Antibody mutations at the interface with a bacterial DUF3768 protein

The starting design is an antibody Fv modelled against a largely helical surface of a bacterial DUF3768 domain-containing protein. All structures and binding outcomes described here are computed, and none is measured.

Target: MTSPTPPSSLSRLAEQNDAFRKGLPDSPALKGQRVHTRGVDAFGLEIVLDIWARVRRFDQFTDGNDPHGEHDFGSFVHPVAGKIFWKIDYYDRDYHMGSDDPCDPDQTRRVLTVLLAEEY

Starting design: VH: QVQLVQSGAEVKKPGSSVKVSCKASGGTFSDKFIHWVRQAPGQGLEWMGIIAHSIAFTYYNQRFKGRVTITADESTSTAYMELSSLRSEDTAVYYCARMHNGDKSPLLLSVWGQGTLVTVSS VL: DIVMTQTPLSLSVTPGQPASISCRSSQSLLYFDGSYRLHWYLQKPGQSPQLLIYEASNRFSGVPDRFSGSGSGTDFTLKISRVEAEDVGVYYCMQNVLTPFTFGQGTKLEIK

A model of the two together, with the target as the first chain:
Amino acid sequence: MTSPTPPSSLSRLAEQNDAFRKGLPDSPALKGQRVHTRGVDAFGLEIVLDIWARVRRFDQFTDGNDPHGEHDFGSFVHPVAGKIFWKIDYYDRDYHMGSDDPCDPDQTRRVLTVLLAEEY
Amino acid sequence: QVQLVQSGAEVKKPGSSVKVSCKASGGTFSDKFIHWVRQAPGQGLEWMGIIAHSIAFTYYNQRFKGRVTITADESTSTAYMELSSLRSEDTAVYYCARMHNGDKSPLLLSVWGQGTLVTVSS
Amino acid sequence: DIVMTQTPLSLSVTPGQPASISCRSSQSLLYFDGSYRLHWYLQKPGQSPQLLIYEASNRFSGVPDRFSGSGSGTDFTLKISRVEAEDVGVYYCMQNVLTPFTFGQGTKLEIK
């Protein structure tokens, strides 16, 4: 017997991660932080803003880069900054330990991190 | 021509919070970035942060991290800056600023609000 | 943070005479597109700051041609070829190459 809800749980998680990454105003229940590394910051705010816009619109998920369908990682090449990674990590409310149920927005705090590939 | 009109002067007690508004008129709001800059009496200009509402992005001067929150309401074309845990040294004129409609860089501060005096005294 | 240092901090100028204000940054303001992200503002008495010069040398729309900017790297200059009474106020240099964006201390210009 296959798991009763693995596709729907993955679909919900992917939708939550997409909403958090895109900063959609109608998803206020998704709590967390959106940060970038000092390496990204060094390019200056104009380039940082363009990098974040590209992270927001990212949609090229493949089995190779998203094998579990969570939409919690991606990469692209920025014309000025080079290869960029972004990732979402799931924490408890205090950012001390991993979330026990990433699909539960009340107990989960997401950290979206944007970084240079060489910083990974 | 875009104009930025700010809320009126406020007098606050130490430890309280203030929220200053900045309403844009005469141009689009959602595609434009709003900066906040303050100036203590007789002092220079200090950049506080920016909101890029269209990409859900804020960036704060680390000097104010934990005390400043910048938000926006697209439906009213209004940005807000809230400063908490006020101290006497937060007495300043607070400005919002953005690019002009014809500017090529969103980070140019070519249009300024009239300023909002916030006085923090017991 | 990039420290912006202006000299002098105060100027008193006879009308019709030139004025020059220096701005030095603690690191290069060169941007990836080859421009210098150094800007000059004037704050007239009782007013908000207004942009004069952007990217080191470009006059903003409506700024008289007696204002000019120059410089590269870490050293920048604002010049007023002939000072007029309307030029009184405080001049600030500002960088927006790296956050936090920072201003010089200001140079107060007065008429003798």

Heavy- and light-chain residues carry the prefixes H: and L:, target residues carry none, and numbering is sequential along each chain. The target's L45 is surrounded by H:I50, H:F57, H:L107, L:T99 and L:F101, while H:F57 also reaches H36, V48, L49 and W52. Beside this nonpolar cluster, H:Y59 hydrogen-bonds to D41 and L:R37 forms a salt bridge with E46. Each trial is made from, and compared with, the working design, meaning the best so far.

1. H:Y59R + L:R37F scores far below the starting design, which is retained. The variant cannot be placed reliably, so its contacts are unknown. The mutations remove the CDR-H2 tyrosine lying against H36 and D41 and the CDR-L1 arginine paired with E46. Phenylalanine cannot replace that charge pairing, although either change could account for the loss.

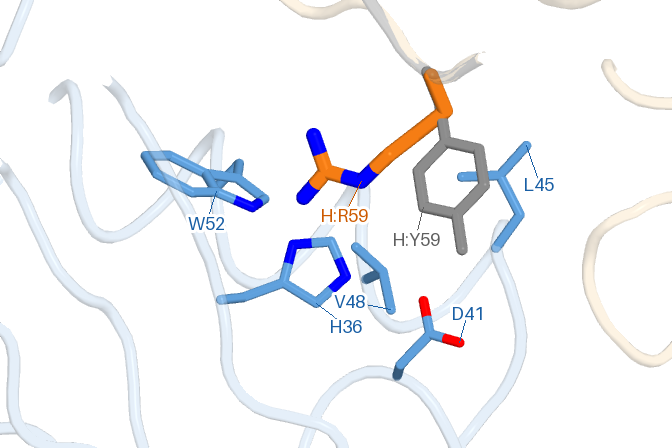
H:Y59R, with the variant laid onto the earlier pose, shows the old side chain in gray, the new in orange, and target residues H36, D41, L45, V48 and W52 in blue. In every panel, a dashed line is a polar contact in that particular model; the discussion ignores those that don't recur across predictions.

2. With H:I55L + L:Y31F, predicted affinity rises, and both mutations enter the working design. In CDR-H2, isoleucine touches L49 and A53, whereas leucine lies against W52, A53 and R56, suggesting that its shape suits this stretch of helix. In CDR-L1, phenylalanine keeps the contacts with E46 and I47 but gives up tyrosine's hydrogen bond to the I47 backbone. The bond from H:Y59 to D41 also disappears, so improved packing may outweigh both losses.

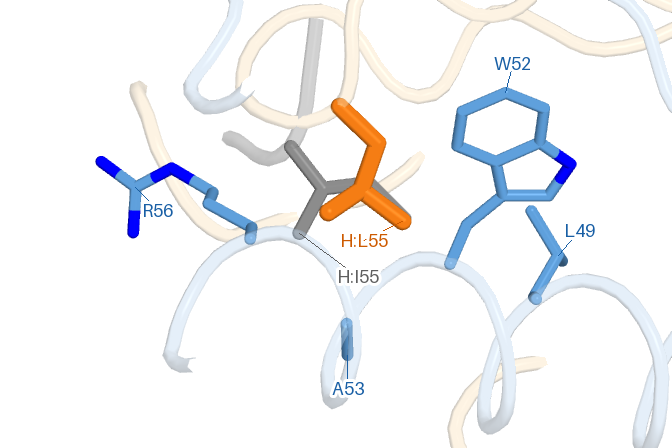
H:I55L is shown with target residues L49, W52, A53 and R56.

3. L:F31H + L:R37H is computed to be unfavorable and is dropped. L:H31 hydrogen-bonds to E46 but loses I47, while L:H37 only grazes the glutamate with which arginine forms a salt bridge. The acidic L:D33 now also lies close to E46. Histidine is shorter than arginine and mostly neutral, so it probably compensates poorly for the negative charge here.

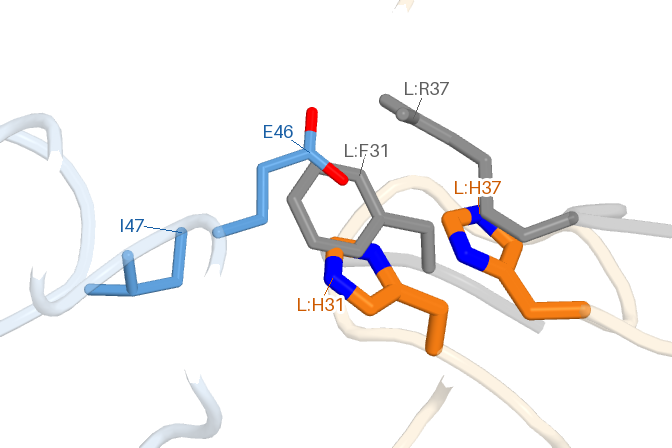
L:F31H + L:R37H is shown beside target residues E46 and I47.

4. H:F33P + H:S54Y ranks higher and becomes the working design. Proline in CDR-H1 gives up phenylalanine's contact with L49, and tyrosine in CDR-H2 keeps the backbone hydrogen bond that serine makes to R56. Neither explains the gain directly. A new hydrogen bond from H:S105 in CDR-H3 to E46 suggests an indirect adjustment of the loops.

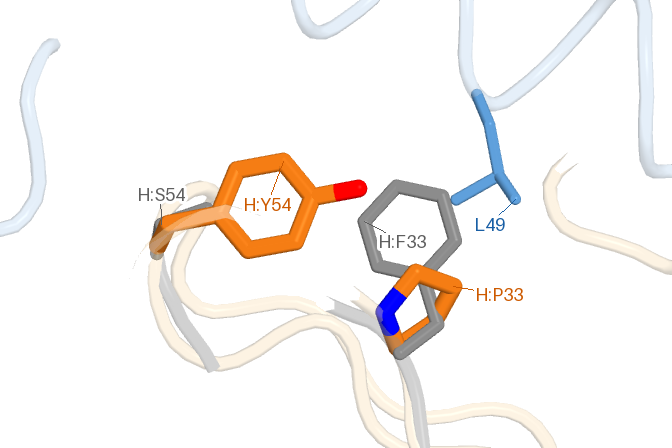
H:S54Y + H:F33P is drawn with target residue L49.

5. After H:Y59K + H:S105H + H:P106Y, computed binding goes down sharply, and none is kept. Lysine loses the contact that H:Y59 now has with L45, and histidine loses serine's hydrogen bond to E46. H:P106 rests on E46 and L49, whereas its tyrosine replacement meets A53. Framework residue H:W47 also leaves L45, and H:Y54 loses its bond to R56, so the damage appears spread across the interface.

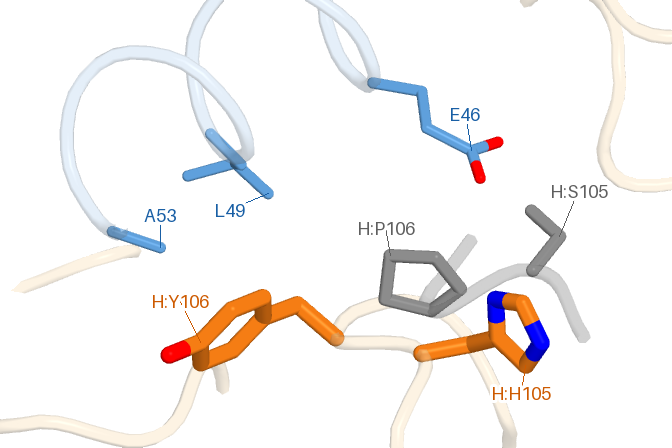
H:P106Y + H:S105H appears with target residues E46, L49 and A53.

6. H:Y54F + H:L107V + L:F32S leaves predicted affinity about level, and the working design stands. The bond from H:54 to R56 persists, as it needs no side-chain hydroxyl, and valine in CDR-H3 touches L45 and E46 as leucine does. Serine in CDR-L1 keeps V80 but loses F43 and I47, which suggests that the ring at L:32 is dispensable, unless the other mutations offset its loss.

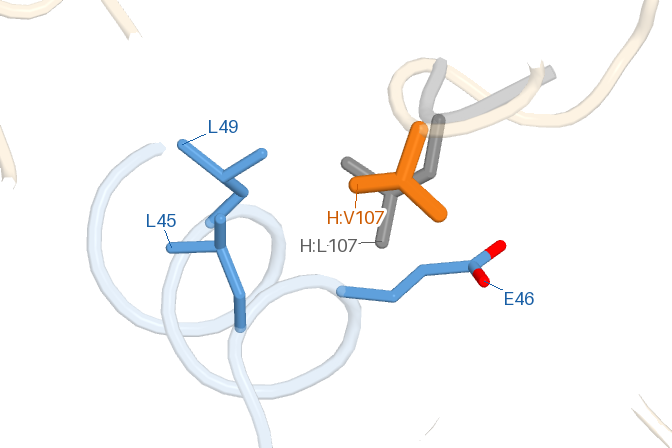
H:L107V is shown with target residues L45, E46 and L49.

7. H:Y54S + H:A56G scores below the working design and is set aside. Serine still hydrogen-bonds to R56, but glycine loses alanine's contact with R34 and only brushes P25. Contacts of H:W47 with L45 and of H:P106 with E46 also lapse. Removing the methyl group may both cost packing and loosen CDR-H2.

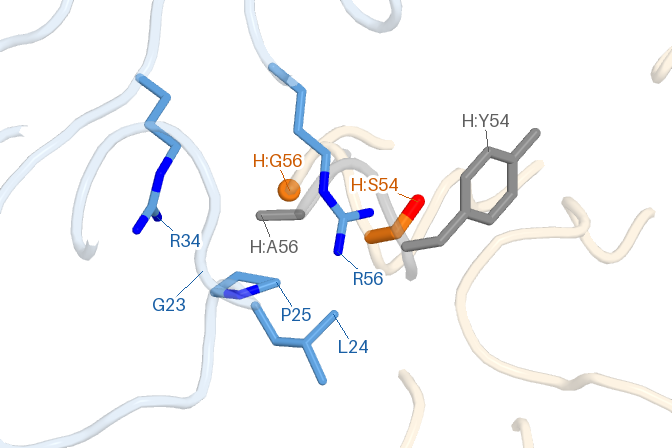
H:Y54S + H:A56G is drawn among target residues G23, L24, P25, R34 and R56.

8. With H:S105G + H:L107Y, predicted affinity falls steeply, and the pair is discarded. Glycine cannot make serine's hydrogen bond to E46. Tyrosine stays against E46 but loses leucine's contact with L45, and the intervening H:P106 parts from E46. A bulky ring and a more flexible backbone plausibly disturb the fit of CDR-H3 against the helix.

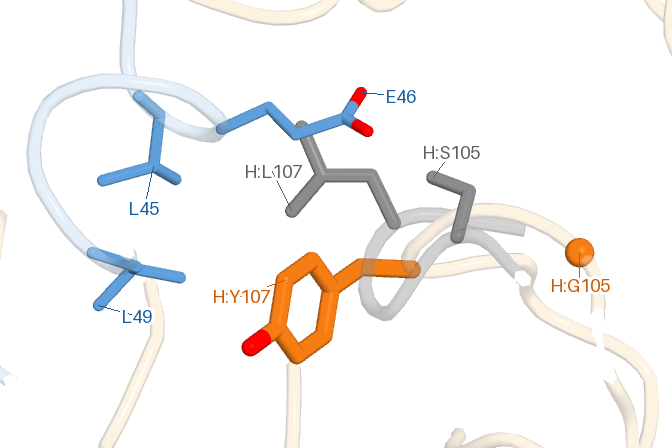
H:L107Y + H:S105G is shown with target residues L45, E46 and L49.

9. H:K32Q + L:N96T + L:F101P is computed to be favorable, and all three are carried forward. Neither residue at H:32 holds a lasting target contact, and threonine at L:96 adds only a glancing approach to E46. Proline removes the contact of L:F101 with L45, but nearby in CDR-L3, L:T99 gains a hydrogen bond to the L45 backbone. H:Y59 also regains H36, while L:F32 loses F43. A reshaped CDR-L3 is a plausible cause, though no single mutation can be credited.

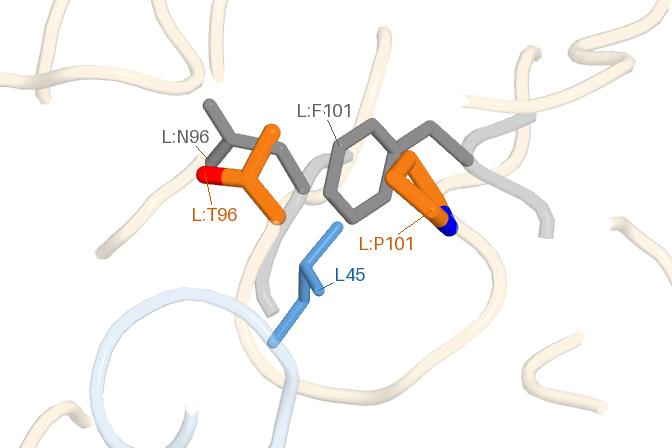
L:F101P + L:N96T appears with target residue L45.

10. H:Y54S + H:N101D ranks about the same as the working design and is not adopted. Serine preserves the backbone bond to R56, and H:101 engages the target as neither asparagine nor aspartate. The tolerance of serine here points toward H:A56G as the liability in trial 7, although the backgrounds differ.

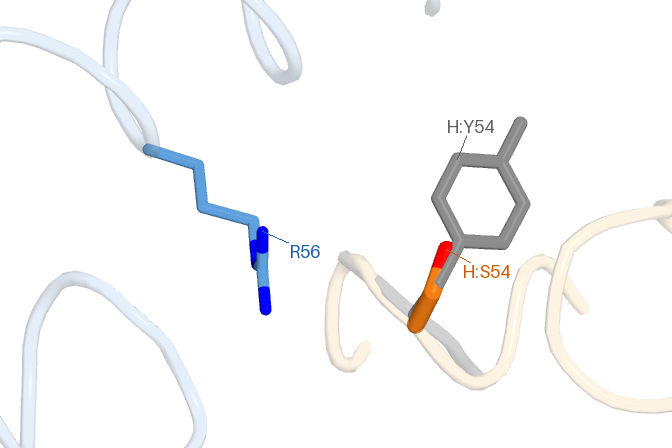
H:Y54S is shown beside target residue R56.

11. H:T58I + L:F32Y + L:P101F ranks far lower and is rejected. H:58 makes no stable contact before or after, tyrosine at L:32 keeps I47 and V80, and the restored L:F101 meets L45 again. The pose shifts, however: H:D31 gains a salt bridge with R56, while H:W47 loses L45, H:L55 loses A53 and H:Y54 loses its bond to R56. The new contacts seem not to repay this displacement.

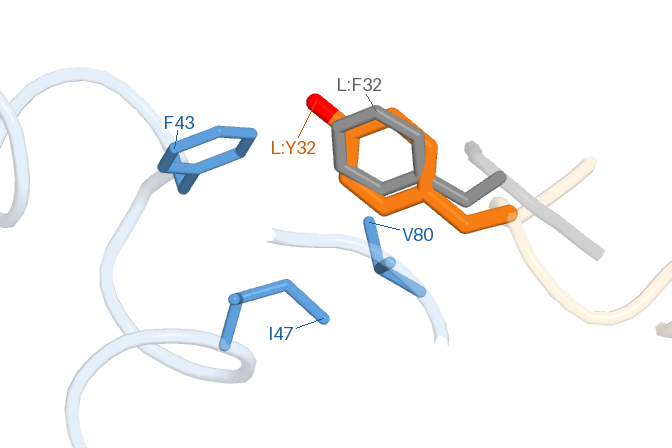
L:F32Y is drawn with target residues F43, I47 and V80.

12. For H:Y54D + H:L55Q, computed binding goes down, so the working design is unchanged. Aspartate forms a salt bridge with R56 in place of the backbone bond, but glutamine keeps none of leucine's contacts with W52, A53 and R56. The nonpolar packing is probably worth more than the added charge pair.

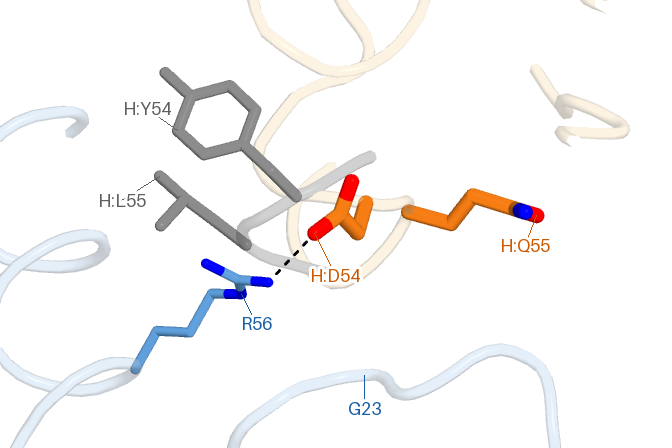
H:L55Q + H:Y54D is shown with target residues G23 and R56, the old binder laid onto the new pose.

13. H:L55D + H:P106A + L:F32Y scores below the working design and is not retained. Aspartate abandons the W52, A53 and R56 patch for a marginal contact with R34. Alanine only skims L49, where proline covers both E46 and L49. Tyrosine adds F43 to the contacts of L:32, apparently too little to offset the lost heavy-chain packing.

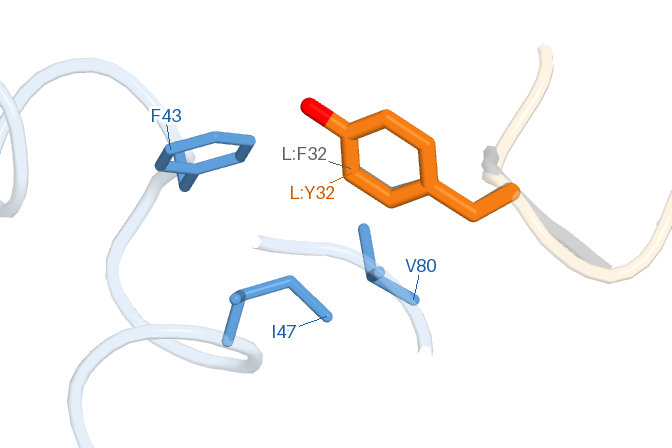
L:F32Y appears beside target residues F43, I47 and V80.

14. With H:L55V + H:L107V, predicted affinity falls, and both leucines stay. Each valine touches the same target residues as its predecessor, but H:Y59 and L:T99 no longer rest against L45. Because H:L107V is tolerated in trial 6, the shorter side chain at H:55 is the likelier cause, although shortening both together may matter.

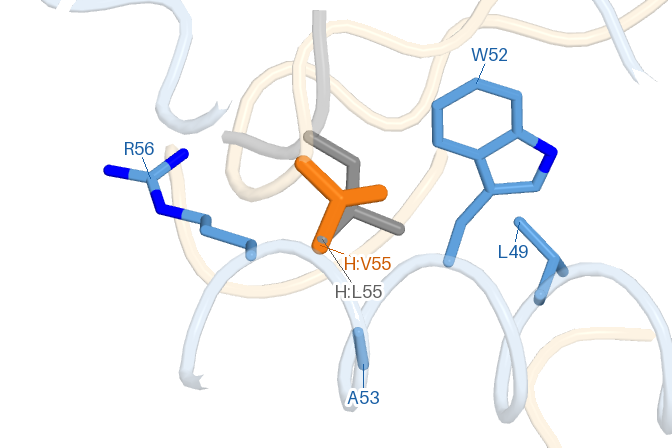
H:L55V is shown with target residues L49, W52, A53 and R56.

The best design overall is that of trial 9, carrying H:K32Q + H:F33P + H:S54Y + H:I55L + L:Y31F + L:N96T + L:F101P. It ranks far above the start, and its interface is predicted with confidence.

Final design: VH: QVQLVQSGAEVKKPGSSVKVSCKASGGTFSDQPIHWVRQAPGQGLEWMGIIAHYLAFTYYNQRFKGRVTITADESTSTAYMELSSLRSEDTAVYYCARMHNGDKSPLLLSVWGQGTLVTVSS VL: DIVMTQTPLSLSVTPGQPASISCRSSQSLLFFDGSYRLHWYLQKPGQSPQLLIYEASNRFSGVPDRFSGSGSGTDFTLKISRVEAEDVGVYYCMQTVLTPPTFGQGTKLEIK

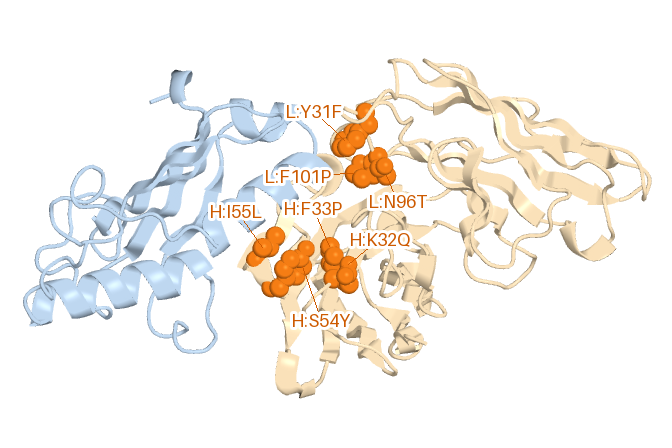
The whole final complex is shown with the target in pale blue, the binder in pale orange, and side chains that differ from the start as orange spheres.

The predictions favor a binder that encloses L45 in largely nonpolar groups, here from H:W47, H:I50, H:F57, H:Y59, H:L107 and L:T99. Around this core they favor leucine at H:55 against W52, A53 and R56, alanine at H:56 against R34, proline at H:106 over E46 and L49, and phenylalanine at L:31 beside I47. The preferred polar partners are arginine at L:37 for E46, tyrosine at H:59 for D41, and threonine at L:99 for the L45 backbone. H:54 bonds through its backbone and accepts several side chains, while the prolines at H:33 and L:101 may act through loop shape.

The disfavored variants put polar or shorter residues at H:55, glycine at H:56 or H:105, basic residues at H:59, or tyrosine at H:106, H:107 or L:32, or else remove the charge at L:37. Each such mutation is tested alongside others, so these cautions remain inferences. Taken together, the predictions favor preserving close packing along the target helix and the charge pairing at E46 over adding salt bridges at the edge.